# Editing a nanobody against S-adenosylmethionine decarboxylase proenzyme

The starting design is a nanobody that sets all three CDR loops against a mostly helical face of its target, S-adenosylmethionine decarboxylase proenzyme. Every structure and binding outcome here is computed, not measured.

Target sequence: MTNALGRHVLLEFYGCPPETLTSTDYVEDVLVGAARVSNAHIVNHLFHQFLPYGVSGVVVIEESHYTIHTWPEHGYAAIDLFTCSDDVDVEVAIQYLKDHFKPSKIEKVEVDRGVNFKLEAV

Starting nanobody: QVQLQESGGGLVQAGGSLRLSCAASERLDDIVRMGWFRQGPGKEREFAAAIRLWVGKTYYADSVKGRFTISRDNDKNTVYLQMNSLKPDDTAVYYCAAHKVVGLGSPLSEEGYDYWGQGTQVTVSS

Backbone model:
Amino acid sequence: MTNALGRHVLLEFYGCPPETLTSTDYVEDVLVGAARVSNAHIVNHLFHQFLPYGVSGVVVIEESHYTIHTWPEHGYAAIDLFTCSDDVDVEVAIQYLKDHFKPSKIEKVEVDRGVNFKLEAV
Amino acid sequence: QVQLQESGGGLVQAGGSLRLSCAASERLDDIVRMGWFRQGPGKEREFAAAIRLWVGKTYYADSVKGRFTISRDNDKNTVYLQMNSLKPDDTAVYYCAAHKVVGLGSPLSEEGYDYWGQGTQVTVSS
Repeated sequence: MTNALGRHVLLEFYGCPPETLTSTDYVEDVLVGAARVSNAHIVNHLFHQFLPYGVSGVVVIEESHYTIHTWPEHGYAAIDLFTCSDDVDVEVAIQYLKDHFKPSKIEKVEVDRGVNFKLEAV
Repeated sequence: QVQLQESGGGLVQAGGSLRLSCAASERLDDIVRMGWFRQGPGKEREFAAAIRLWVGKTYYADSVKGRFTISRDNDKNTVYLQMNSLKPDDTAVYYCAAHKVVGLGSPLSEEGYDYWGQGTQVTVSS
């Protein structure tokens, strides 16, 4: 097992109904909801509406951050789930996102961050 | 399953203030949004204010913007509507509403809320 400071999950959501990807308020509530159900502790959030194309947003959590960018015209969302804590259940977050964005296909890539980092006394 | 109880209504002179309270039977952390709607004499019920509780964003009807403020107290499971600079046109029954789950419904419309209180009367005398 490698020593890593964090776990970074990159999600490709394909075939989402465009209405699930268009509203900034809905996309924000879904991503915030994913953080909540995964036991992440929300610090702040920022979401921006791009006309006519989509939403970009971030939820800052004590354990790092969740981010999203949507392309309603392609039925596609790019989602980042980054956490430094094993107490955050990323698989629950993924299922919540699937339930609300309703992709017909997903792809997932996991990347370890801060590999072989060792904490030293200061 | 969410029960809502409004309080704080009453009679007030124009220019006065009132604070309405809506106590929820569940923790506010478990509710996605709450709002206030009002129905004046001979009018249809209309949106007044809302708060998305998970994100803290607030919404106001143009007719109340700058005069009404929606806020929350998590310890009391209560959402408030502070109403300042009241006008006779603000006379209405004020209803609290709530929605527990994330959905596509608008915070500005009645269809965006599943649970409703009984209402509290606000009367503004000239």

Numbering is sequential along each chain and follows no antibody scheme. In CDR2, R52 forms salt bridges with target D25, E28 and D29, and Y59 hydrogen-bonds to target D25. Nearby, W54 rests on target V32, G33 and R36, and V55 on target E28 and H45. CDR3 places V102 and L104 around target Y26, while D29 of CDR1 makes a backbone hydrogen bond to target R36. This design is the first lead.

1. V55K puts a lysine in place of the CDR2 valine touching target E28 and H45. Computed binding goes down sharply. The variant has no reliable pose, so it is only an inference that a long, charged side chain fits this site poorly.

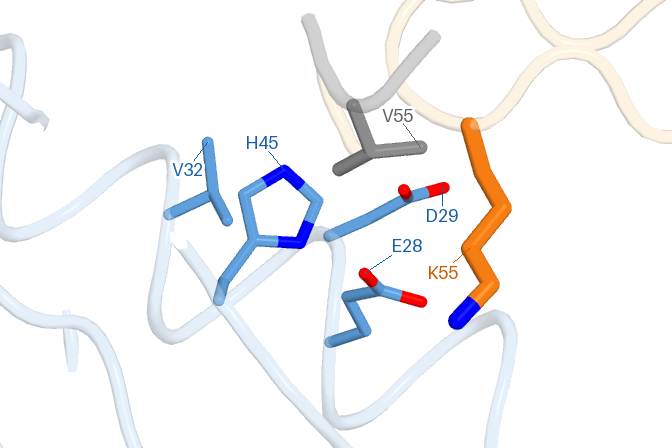
V55K beside target E28, D29, V32 and H45, with the old side chain gray, the new one orange and target residues blue. Only one of the repeated predictions is pictured each time, with dashes for its possible hydrogen bonds; only those that persist from model to model count as bonds in the text.

2. V32I and W54S change a CDR1 valine that grazes target D29 and the CDR2 tryptophan covering target V32, G33 and R36. The pair is strongly disfavored by the calculation. No dependable pose emerges. Losing the broad ring is a plausible cause, although the edits are not separated.

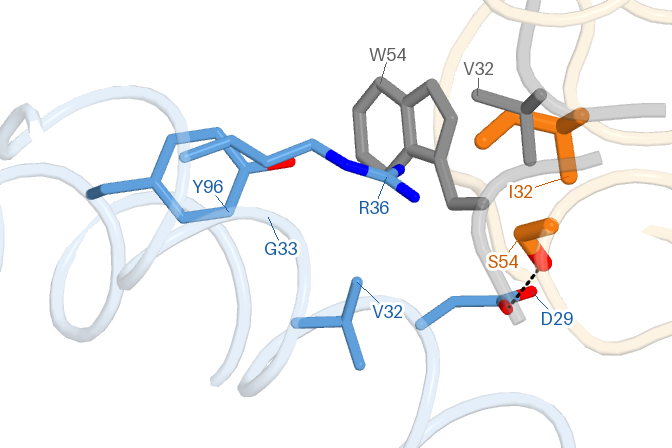
W54S and V32I with target D29, V32, G33, R36 and Y96.

3. G103T adds a side chain to a CDR3 glycine in faint contact with target Y26. Computed binding is essentially unchanged, and the current lead stays. Threonine makes the same marginal contact, apparently adding little to the interface.

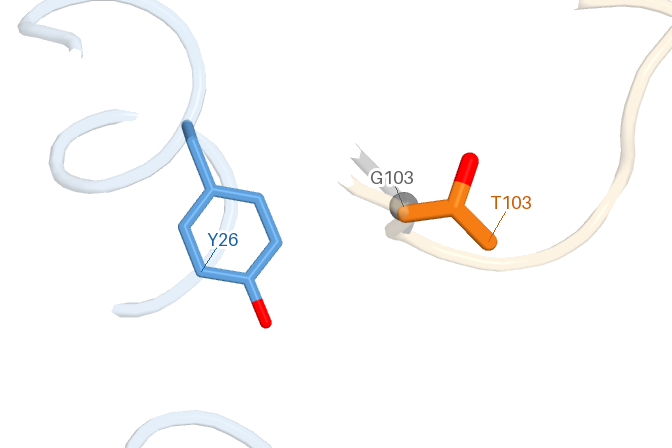
G103T next to target Y26.

4. R52K exchanges the CDR2 arginine bridging target D25, E28 and D29 for lysine. The variant outperforms the starting design in silico and becomes the current lead. Lysine keeps all three salt bridges and the hydrogen bond to the target D25 backbone. Binder R33 now pairs with target D29 and binder P107 meets target D25, though binder V55 leaves target E28. The smaller charged group may let its neighbors settle closer.

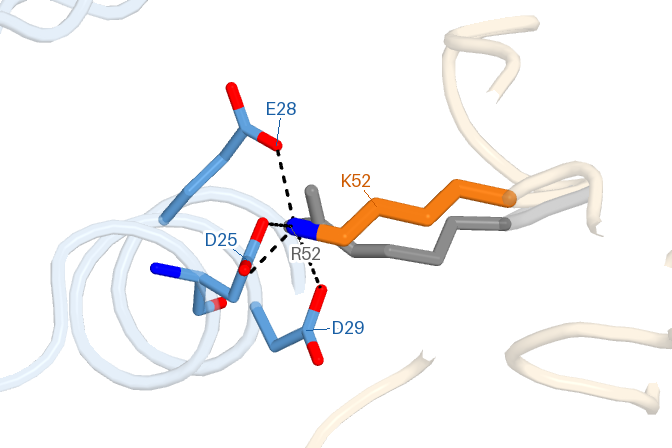
R52K among target D25, E28 and D29.

5. D29W and V55L enlarge the CDR1 residue bonded to target R36 and the CDR2 valine now touching target V32 and H45. Together they are computed to be unfavorable. The backbone bond survives and leucine reaches target E28, but the salt bridges from binder R33 to target D29 and binder K52 to target E28 disappear. Bulk at either position may disturb the charge pairing.

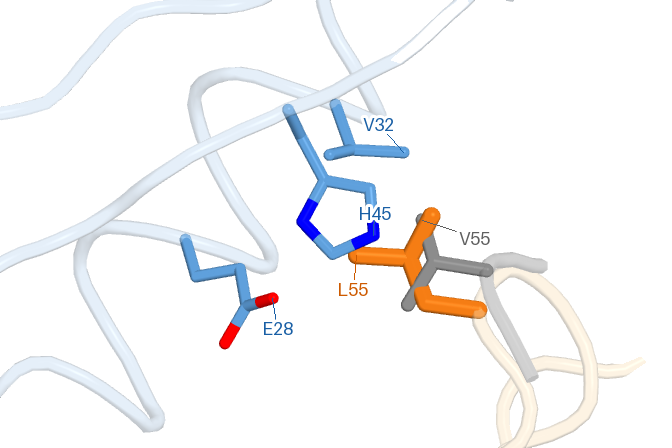
V55L with target E28, V32 and H45.

6. W54E substitutes an acid for the CDR2 ring lying on target V32, G33 and R36. This variant underperforms the current lead in silico by a wide margin. Glutamate touches target V32 and I42, and both it and binder D30 form salt bridges with target R36, yet the contact with target G33 is gone. Glycine leaves a shallow patch on a helix, and covering it with a flat ring seems worth more than the new charge pairs.

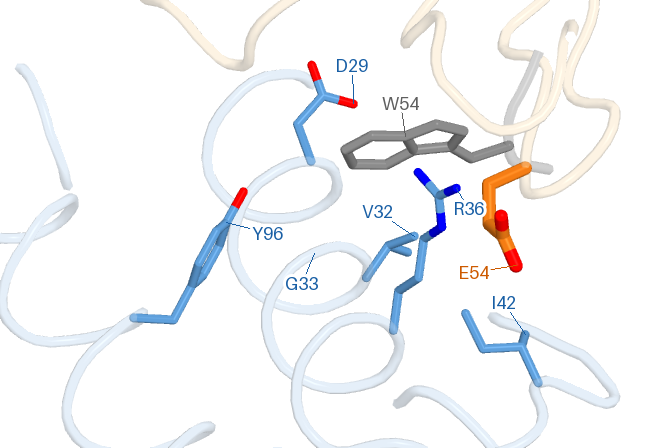
W54E with target D29, V32, G33, R36, I42 and Y96.

7. R33K and L104W alter the CDR1 arginine paired with target D29 and the CDR3 leucine against target E19 and Y26. Computed binding goes down. Tryptophan adds target T20, but K33 finds no stable partner and binder K52 loses its hold on target D25. Poorer engagement of the acids probably outweighs the added surface, and either edit could be responsible.

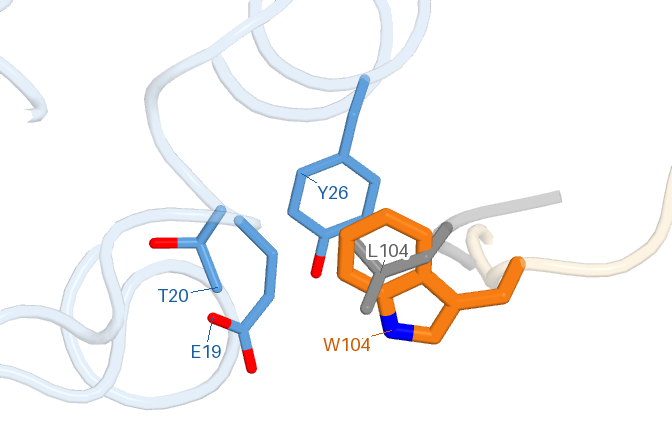
L104W beside target E19, T20 and Y26.

8. G103T and G105P replace two CDR3 glycines, the first brushing target Y26 and the second making no lasting contact. The combination is favored by the calculation, and both edits join the current lead. Neither residue gains a contact. Elsewhere, binder K52 and V55 add packing against the target's acids, while the salt bridges from binder R33 to target D29 and binder K52 to target E28 are lost. Because G103T alone changed little, the proline or the pair may help by stiffening the loop.

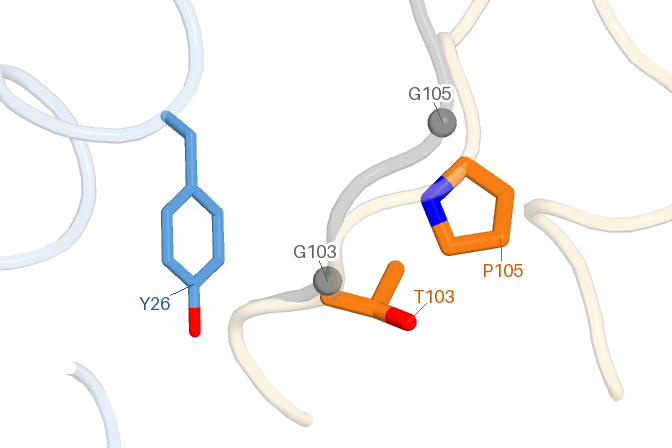
G103T and G105P near target Y26.

9. V102P and L104I edit the CDR3 valine on target Y26, D29 and H100 and the leucine on target E19 and Y26. Computed binding goes up, making this variant the current lead. Proline adds target V30, and isoleucine trades target E19 for T20. Binder K52 regains its salt bridge with target E28, and binder V32 settles against target D29. A more closely fitting loop is a likely reason, though this variant cannot divide the credit.

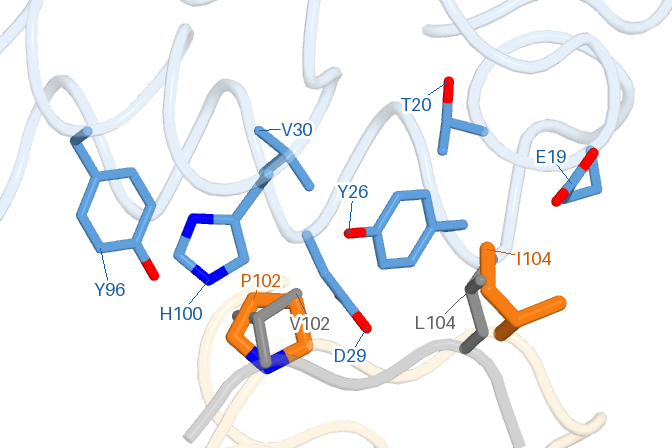
V102P and L104I with target E19, T20, Y26, D29, V30, Y96 and H100.

10. K52R and V55F change the CDR2 lysine bridging the three target acids and the valine on target E28, V32 and H45. The calculation disfavors the pair. Arginine keeps the salt bridges, while phenylalanine reaches target F47 but lacks the valine's backbone hydrogen bond to target H45. The ring may be too large, and reversing the earlier lysine edit may also carry a cost.

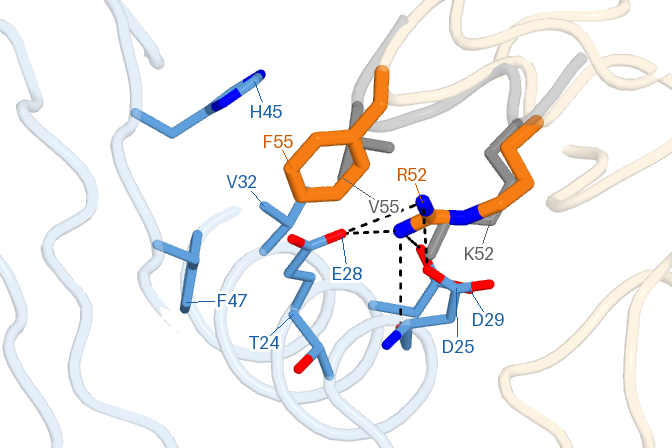
K52R and V55F with target T24, D25, E28, D29, V32, H45 and F47.

11. V55R and T103L replace that same CDR2 valine and the CDR3 threonine skimming target Y26. The result is computed to be highly unfavorable. The binder cannot be placed with confidence, but the resemblance to V55K suggests that a long cation at position 55 is the problem.

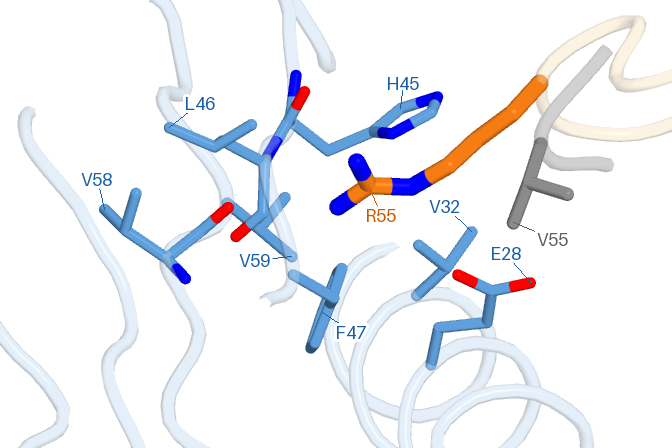
V55R, laid onto the earlier design's pose, with target E28, V32, H45, L46, F47, V58 and V59.

12. I104H and P107E change the CDR3 isoleucine on target T20 and Y26 and the proline against target D25. Computed binding goes down steeply. Histidine retains both contacts and adds target E19, whereas glutamate lands close to target D25 and D29. Repulsion between like charges is the likeliest explanation, though the histidine may contribute.

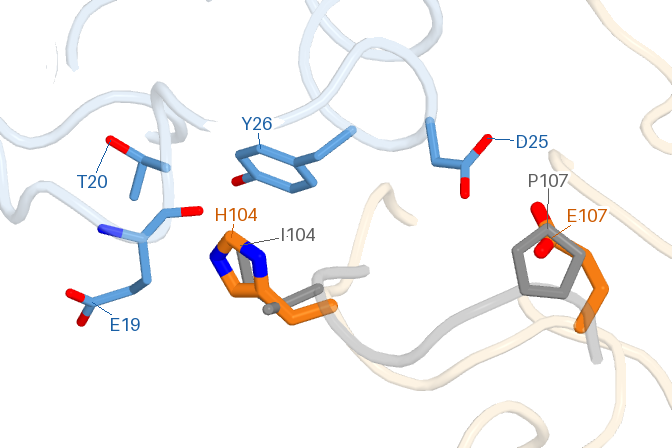
I104H and P107E with target E19, T20, D25 and Y26.

13. K52T and K57H remove two CDR2 lysines, one paired with target D25, E28 and D29 and the other with target E28. In silico, the variant greatly underperforms the current lead. The pose shifts, threonine scarcely reaches target D29, and binder V55 parts from target H45. Histidine makes hydrogen bonds to all three acidic residues, but these apparently cannot replace the salt bridges.

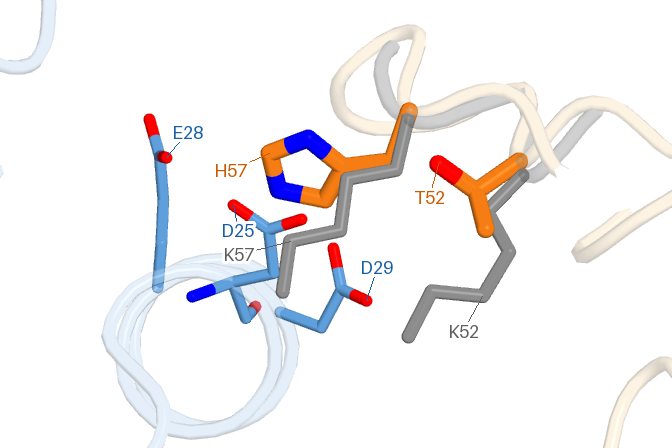
K52T and K57H with target D25, E28 and D29, the old binder laid onto the new pose.

14. V32H swaps the CDR1 valine resting on target D29 for histidine. The edit is heavily disfavored by the calculation. Histidine keeps that contact and binder R33 pairs with target D29 again, but binder K52 loses target E28 and binder V55 no longer packs against target H45. The larger ring may push CDR2 out of position.

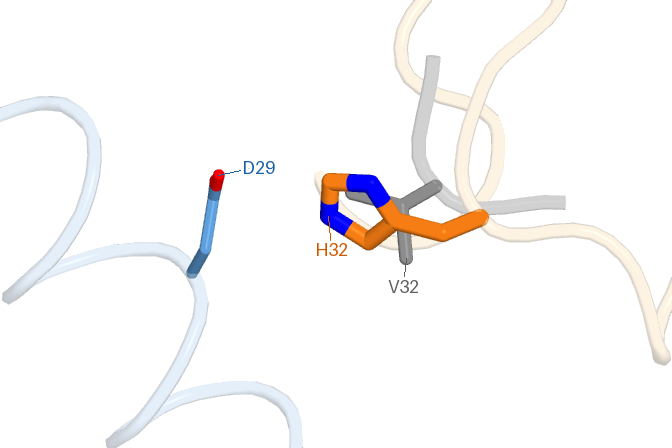
Binder V32H against target D29.

15. P102V restores valine where the CDR3 proline touches target Y26, D29, V30 and H100. Computed binding goes far down. Valine misses target V30, binder V32 leaves target D29, and binder K52 loses its salt bridge with target E28. This reversal isolates the proline and points to it, more than L104I, as the source of the gain in variant 9.

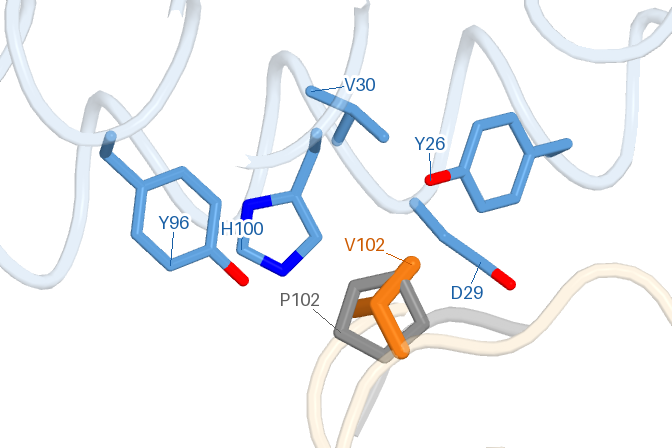
P102V with target Y26, D29, V30, Y96 and H100.

16. K52Y and Y59W replace the CDR2 lysine at the three target acids and the tyrosine hydrogen-bonded to target D25. They are computed to be very unfavorable. There is no trustworthy pose to inspect, but losing a positive charge and a hydroxyl while adding bulk plausibly spoils the match to the acidic patch.

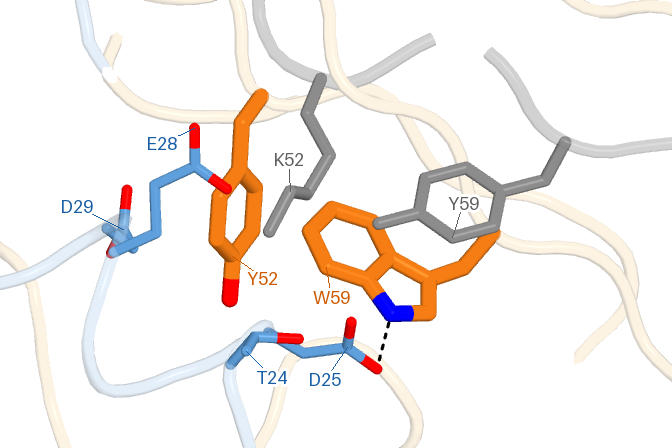
K52Y and Y59W with target T24, D25, E28 and D29.

17. D29S shortens the CDR1 aspartate that makes a backbone hydrogen bond to target R36. The variant performs about as well as the current lead in silico and is not carried forward. Serine keeps the bond, as tryptophan did, which suggests that this contact depends little on the side chain.

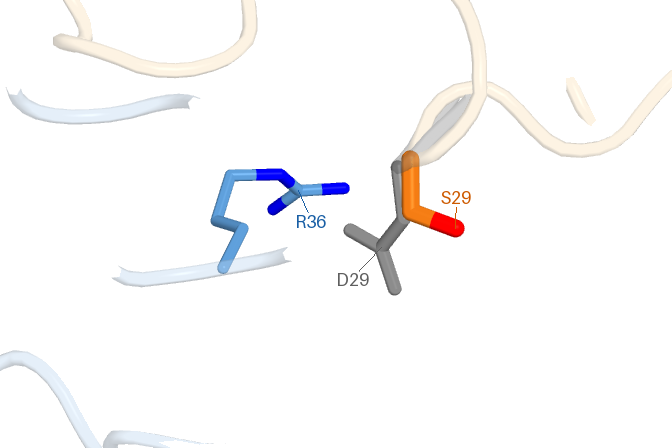
Binder D29S beside target R36.

The best design overall carries R52K, V102P, G103T, L104I and G105P. It far outperforms the starting design in silico, and its interface is predicted with confidence.

Final nanobody: QVQLQESGGGLVQAGGSLRLSCAASERLDDIVRMGWFRQGPGKEREFAAAIKLWVGKTYYADSVKGRFTISRDNDKNTVYLQMNSLKPDDTAVYYCAAHKVPTIPSPLSEEGYDYWGQGTQVTVSS

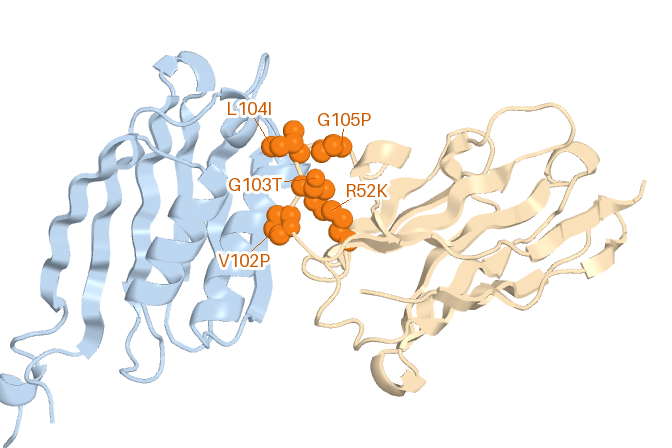
The final complex, with the target pale blue, the binder pale orange and the side chains that differ from the start as orange spheres.

The predictions favor a binder that meets target D25, E28 and D29 with positive charge, using lysine at position 52 supported by binder K57 and the hydrogen bond from Y59. Around this center they favor a broad aromatic ring at binder position 54 and compact valines at 32 and 55. In CDR3 they favor proline at 102 against target Y26 and V30, an aliphatic side chain at 104, and threonine and proline together in place of the glycines at 103 and 105.

They argue against removing the CDR2 lysines or tryptophan, placing a long cation at binder position 55 or histidine at 32, and probably against an acid at 107. Extra contacts at the edge tend to bring no predicted benefit when they come with bulkier side chains and disturb the central salt bridges.